Side-chain changes in a minibinder for a Holliday junction resolvase

The target was a bacterial Holliday junction resolvase.

Target sequence: MTHSEIVKISAKWLKKHNKNILVPNCPTVLSEFSSATVTGEIPDIIGFCSWASVLIEVKTSRSDFLADKKKKFRKNCELGVGEFRYFCCTENLISVRELPSNWGLLYLIDDKIEIIQKAVKQTANLNCERTLLLSLIRRNEITTK

Starting binder sequence: NRLYDQIEEMKKEIGQANLEIEDEEEFKKFVAEANEIMEEYNVARTEEELKEVLKKLKDLYERIEKQLEEEANQ

A model of the two together, with the target as the first chain:
């Protein structure tokens, strides 16, 4: 299964409205966009609700996962986006033991997302999050008339 | 709008350049400066305001490139 296919499944799952709060349900979900933050972060999926933001980073190889941990916005985690942060991968690609502090883990098993480890809320770069949202709105010109 | 596209591209280039900075304090400084410019972008409504944002981003990008050049010569 390709990176893009996993992103689409995960974004749809994150947007699904339900009362299970293990991962905040996000009525607004951004995915498949080409924008980056000023730190160089290009989120695979970021969702928003009234009280939280949720980052999902899809990994399809161990080398990509290991390289991700070295990025400056991971080392300076308060500069990253997402108050709840998850890696998403196929079963067993990443183990709970390997997770950075406060990160959760999702597995794609038989086309379904399974929560393997719940993320703990952490400080996010809210200016970067706001700018991502406003950039999308301004480029698409909101037609709410 | 072409100005929105140019601003988005400059933001992406700044982010890519910032990732290469070795000096962690310079990295944090440039990110903070970029965020201040993006706050101006967030409230900019006129073509002239957008042109000013784009100019500031280009000037910042040049300063980041200078920092990278200095680091490469160490």
């Amino acid at each position: 299964m390709t990176h893009s296919e996993i992103v689409k499944i995960s974004a749809k799952w994150l947007k699904k409205h339900n009362k299970n709060i293990l991962v905040p349900n996000c009525p607004t979900v951004l995915s498949e966009f080409s924008s980056a933050t000023v730190t160089g972060e290009i989120p695979d999926i970021i969702g928003f609700c009234s009280w939280a933001s949720v980052l999902i980073e899809v990994k399809t190889s161990r080398s990509d996962f290991l390289a991700d941990k070295k990025k400056k916005f991971r080392k300076n985690c308060e500069l990253g986006v997402g108050e709840f942060r998850y890696f998403c991968c196929t079963e067993n690609l990443i183990s709970v033991r390997e997770l950075p502090s406060n990160w959760g883990l999702l597995y794609l098993i038989d086309d379904k997302i399974e929560i393997i480890q719940k993320a703990v809320k952490q400080t996010a770069n809210l200016n970067c999050e706001r700018t991502l949202l406003l950039s999308l709105i301004r480029r698409n010109e909101i037609t709410t008339k | 709008n072409r100005l929105y596209d140019q601003i988005e591209e400059m933001k992406k280039e700044i982010g890519q350049a910032n990732l290469e900075i070795e000096d962690e304090e310079e990295f944090k400084k440039f990110v903070a400066e970029a965020n201040e410019i993006m706050e101006e972008y967030n409230v900019a409504r006129t073509e002239e305001e957008l042109k000013e944002v784009l100019k500031k981003l280009k000037d910042l990008y040049e300063r980041i490139e200078k920092q990278l050049e200095e680091e490469a010569n160490q």

All structures and outcomes here were computed rather than measured, and each shift in binding reflects how a structure prediction model rated that mutant's interface.

The first mutant, I21→D, was predicted to be strongly deleterious. The backbone of binder loop residue I21 had hydrogen-bonded to target K72. With aspartate, the binder adopted a different pose and this position held no stable contact. Since the lost bond came from the backbone, the side chain may have acted indirectly, through the shape of the loop.

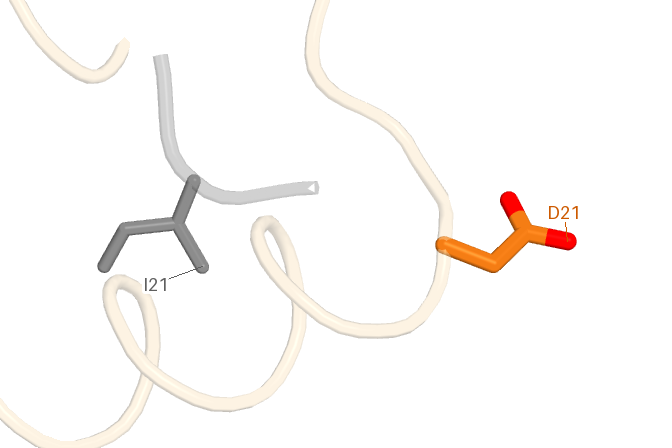
I21→D, with the old binder overlaid on the new pose, the old side chain gray and the new one orange; target residues, blue in close-ups, are too distant to appear here. Here and below, any dashes link polar atoms that lie close in one sampled model; the discussion ignores those that don't recur across predictions.

With K11→F/G15→A, both in helix 1, the modelled interface deteriorated sharply. Phenylalanine kept the lysine's contact with target V38 but could not reproduce its hydrogen bonds to target S35 and S135. Alanine, like glycine, only grazed the target's T37–G40 loop. Either lost bonds or crowding could have been responsible.

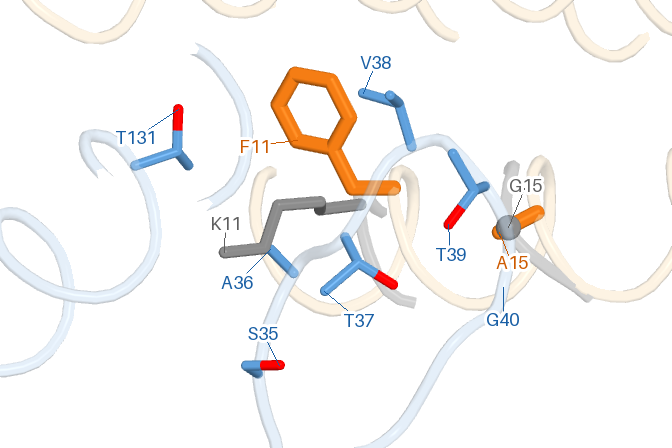
K11→F/G15→A beside target S35–G40 and T131.

E24→L, in helix 2, made the binder much less likely to bind, by the model. The glutamate had formed a salt bridge with target K72 and a hydrogen bond with target N76, whereas leucine merely rested against N76. Farther away, binder Y41 and A44 lost their backbone bonds to target R138, so the cost may have included a shift along the interface.

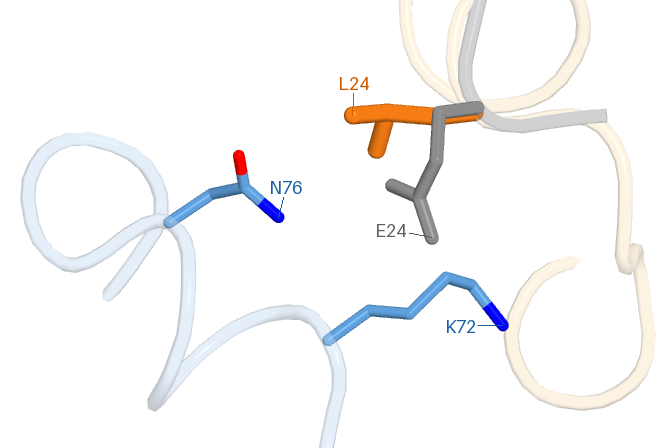
E24→L with target K72 and N76.

F27→Y was computed to be favorable. Binder F27, in helix 2, had lain against target K72 and L79. Tyrosine preserved that packing, added contact with target T39 and hydrogen-bonded to its backbone. The added hydroxyl probably satisfied a polar group at the edge of an otherwise nonpolar contact. This mutant became the current lead.

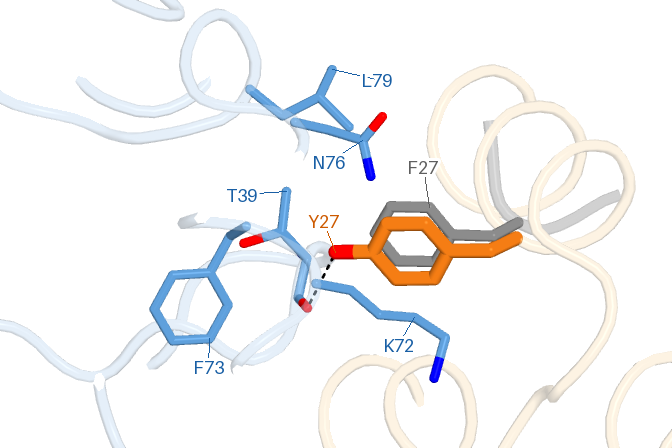
F27→Y among target T39, K72, F73, N76 and L79.

Y41→L/N42→S, at the end of helix 2, was predicted to be deleterious relative to that lead. Binder Y41 had packed against target R138 and bonded to it through its backbone, but leucine made no lasting contact. Binder N42 had hydrogen-bonded to target T131 and leaned on L134, which the shorter serine scarcely reached. Both changes removed contacts, so neither could be blamed alone.

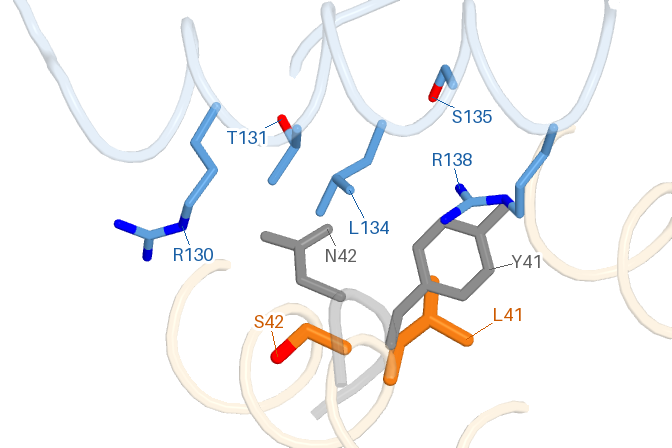
Y41→L/N42→S near target T131, L134 and R138.

The modelled interface was essentially unchanged by L50→M, and the lead was retained. Both side chains at this helix 3 position only brushed target R138, leaving little to gain or lose.

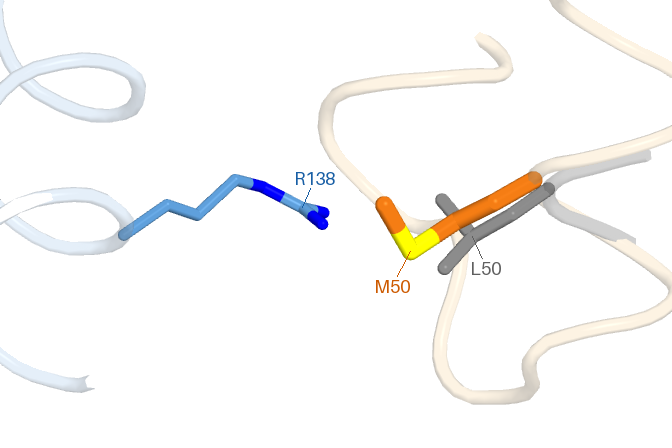
L50→M near target R138.

E8→K was computed to be highly unfavorable. Binder E8, in helix 1, had hydrogen-bonded to target S35. Lysine lost that bond and made only glancing contact with target F33, while binder K11 also let go of S35. Placing a positive charge near target R139 may have added repulsion.

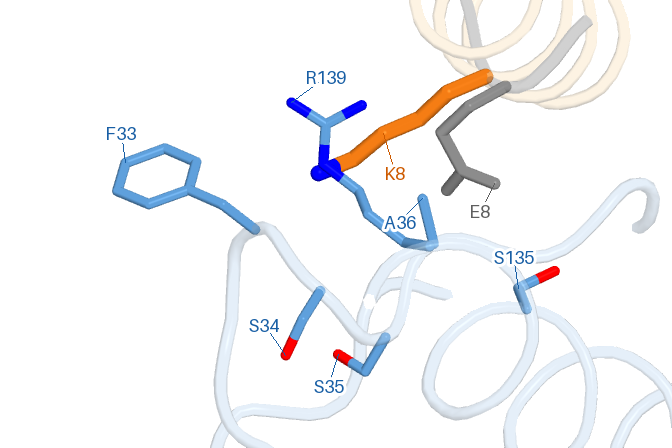
E8→K with target F33–A36, S135 and R139.

A44→Q, in the loop after helix 2, was predicted to be neutral and was not kept. The alanine's backbone bond to target R138 disappeared, and glutamine hardly met that residue. Binder N42 gained a backbone bond to the same arginine, however, which perhaps compensated.

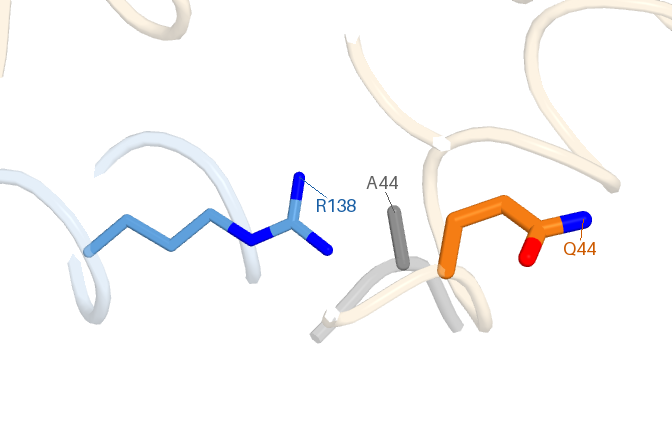
A44→Q beside target R138.

The V31→A mutant was less likely to bind, by the model. Binder V31, in helix 2, had packed against target T39, while alanine fell almost out of reach of target V38 and T39. Removing two methyl groups probably left a gap against the target loop.

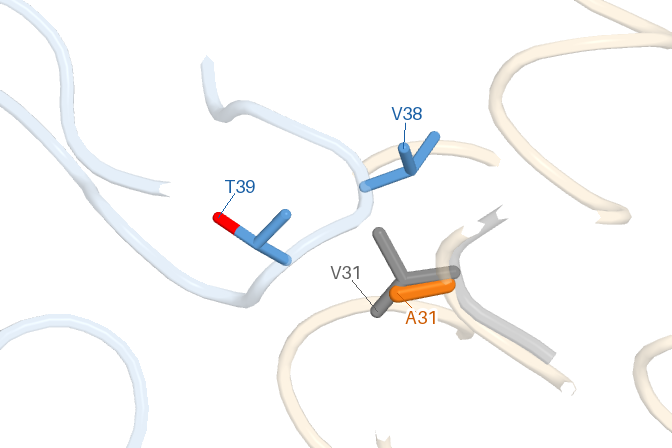
V31→A facing target V38 and T39.

For E24→V/N42→T the prediction was neutral, and the lead stayed as it was. Threonine still packed against target L134, losing the bond to target T131 but gaining a backbone bond to R138. Binder E24 made only marginal contact with target N76 in this lead, and so did valine. That may explain the contrast with E24→L, which had removed a salt bridge present in the starting design.

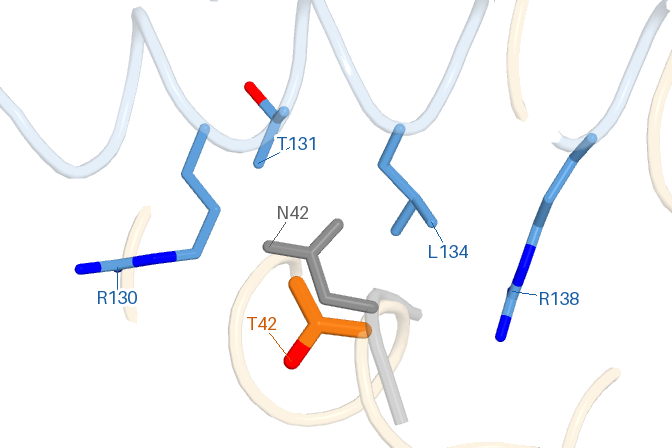
N42→T among target R130, T131, L134 and R138.

Y27→L caused a steep deterioration of the modelled interface. Leucine retained contact with target K72 but lost the tyrosine's packing against target T39 and L79, along with its bond to the T39 backbone. Taken with the earlier phenylalanine, this suggested that the site needed the reach of an aromatic ring and benefited further from a hydroxyl.

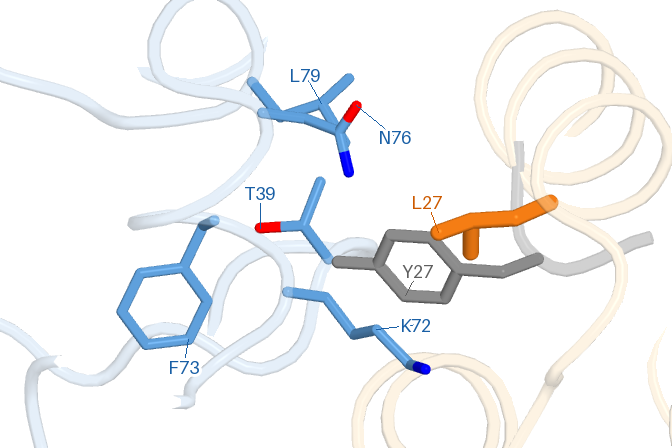
Y27→L with target T39, K72, F73, N76 and L79.

K12→Y, in helix 1, was predicted to be beneficial. The lysine had hydrogen-bonded to target S34 and touched A36. Tyrosine gave up those bonds but covered both target A36 and I42, and binder Q16 gained a bond to the backbone of target G40. Binder E8 and K11 lost their bonds to target S35, so burying nonpolar surface apparently outweighed several polar contacts. The current lead now carried F27→Y/K12→Y.

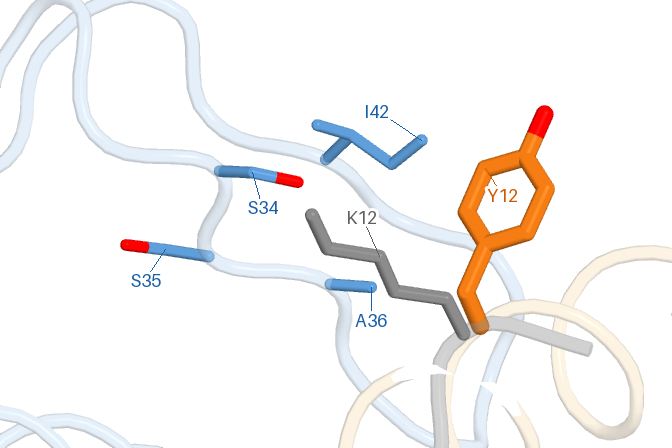
K12→Y with target S34, S35, A36 and I42.

L19→Q was computed to be unfavorable. Binder L19, in helix 1, had nestled against target G40 and F73, with a backbone bond to K72. Glutamine still touched F73 and bonded to the backbones of target T39 and K72, but left G40, and binder Q16 lost its own bond there. A polar amide seemed a poorer match than leucine for this partly aromatic surface.

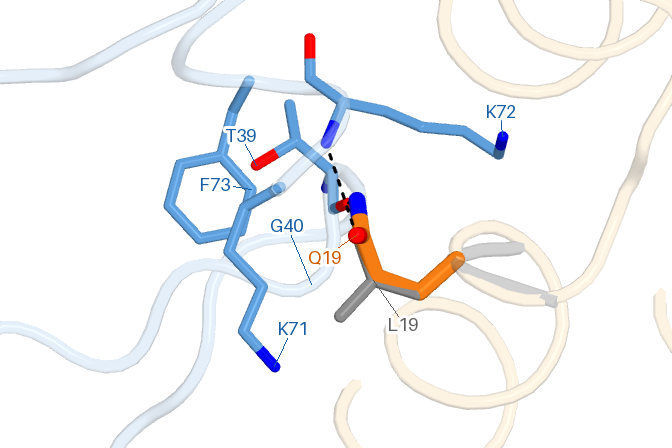
L19→Q among target T39, G40, K71, K72 and F73.

By the model, G15→Y/K28→L was far less likely to bind. Where glycine had left room, tyrosine pressed against target A36, T37 and V38. Leucine, in helix 2, reached target L79, whereas the lysine had only skimmed N76. Meanwhile, binder K11 and N18 lost bonds to the target loop's backbone, and binder Y12 lost contact with A36. The new ring may have displaced that loop, although the pair did not isolate it.

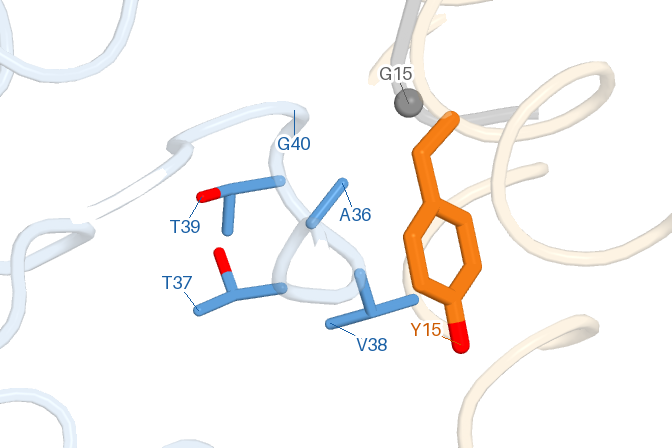
G15→Y against target A36–G40.

E22→Y was computed to make no appreciable difference and was set aside. This binder loop position lay at the fringe of the interface, where neither side chain did more than graze target K72.

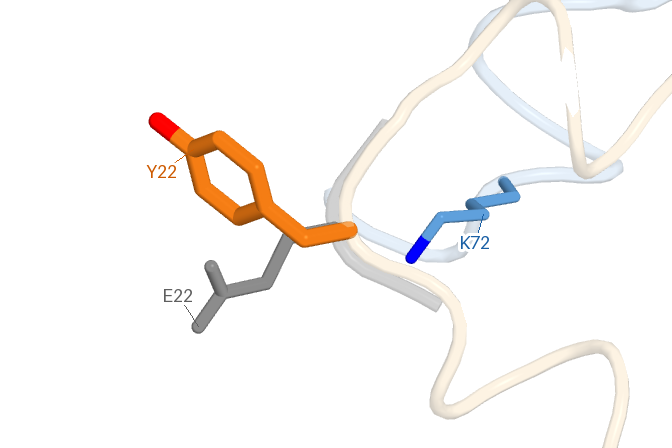
E22→Y near target K72.

With K28→L/N35→L, both in helix 2, the modelled interface improved. The original residues had been only loosely in touch with the target. Binder L28 now packed against target N76, while binder L35 packed against target V38 and N127 and made a backbone bond to N127. Binder E8 and K11 also regained their bonds to target S35. The leucines plausibly filled underused space, though their separate contributions were unknown. Both joined the current lead, and the presence of L28 here pointed to G15→Y as the likelier problem in the earlier pair.

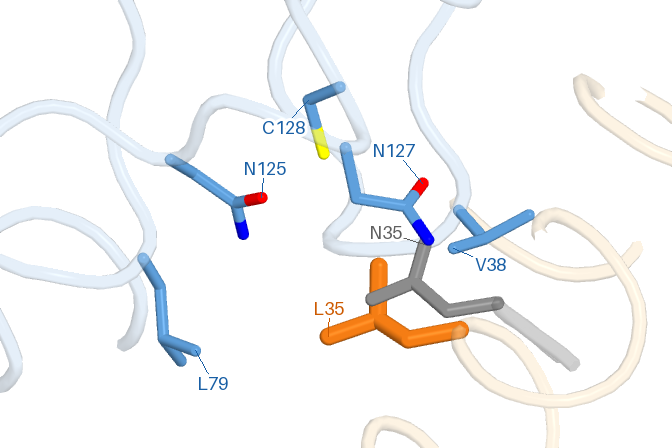
N35→L with target V38, L79, N125, N127 and C128.

V31→Y was predicted to be severely deleterious. Tyrosine kept the valine's contacts with target T39 and L79, added V38 and hydrogen-bonded to target N125. Yet binder I14 and N18 lost their hold on target V38, and binder E24 lost a bond to target N76. Since alanine had also fared poorly, the space probably suited something close to valine in size.

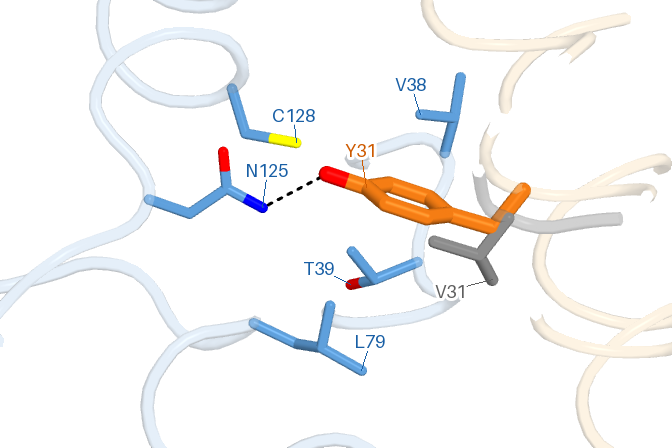
V31→Y among target V38, T39, L79, N125 and C128.

The best design overall therefore carried K12→Y/F27→Y/K28→L/N35→L. It had a confidently modelled interface and was predicted to be much more likely to bind than the starting design.

Final binder sequence: NRLYDQIEEMKYEIGQANLEIEDEEEYLKFVAEALEIMEEYNVARTEEELKEVLKKLKDLYERIEKQLEEEANQ

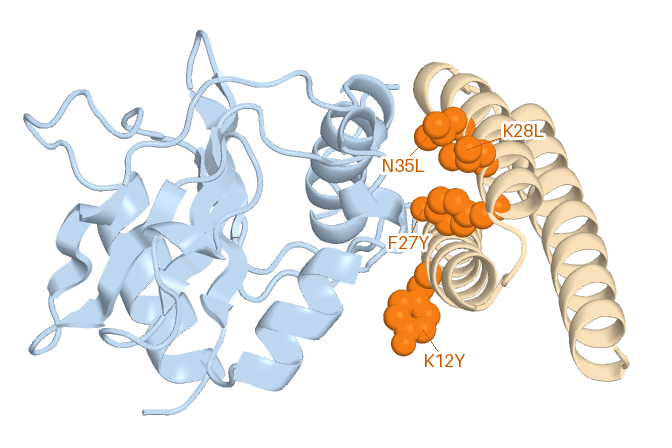
The final complex, with the target pale blue, the binder pale orange and the side chains that differ from the start as orange spheres.

The predictions favored a binder whose first two helices fitted closely around the target's S35–G40 loop. They preferred tyrosine at binder position 12, over target A36 and I42, and at 27, where the ring met target K72 and L79 and the hydroxyl reached the T39 backbone. Aliphatic residues supplied further packing: leucine at 19 against target F73, valine at 31 against T39, and the leucine pair at 28 and 35 against N76, V38 and N127. Binder E8, K11 and N18 provided polar contacts to the same target loop, while binder Y41 and N42 held the target helix bearing T131, L134 and R138.

The model disfavored lysine at binder position 8, aspartate at 21, glutamine at 19, leucine at 27, and either alanine or tyrosine at 31. Keeping glycine at 15 and the Y41/N42 pair appeared safest, though the evidence came from double changes. Position 24 seemed to matter when its glutamate engaged target K72, while the changes tried at 22, 44 and 50 had little effect. Overall, the predictions favored filling available space without disturbing neighboring contacts to the target loop's backbone.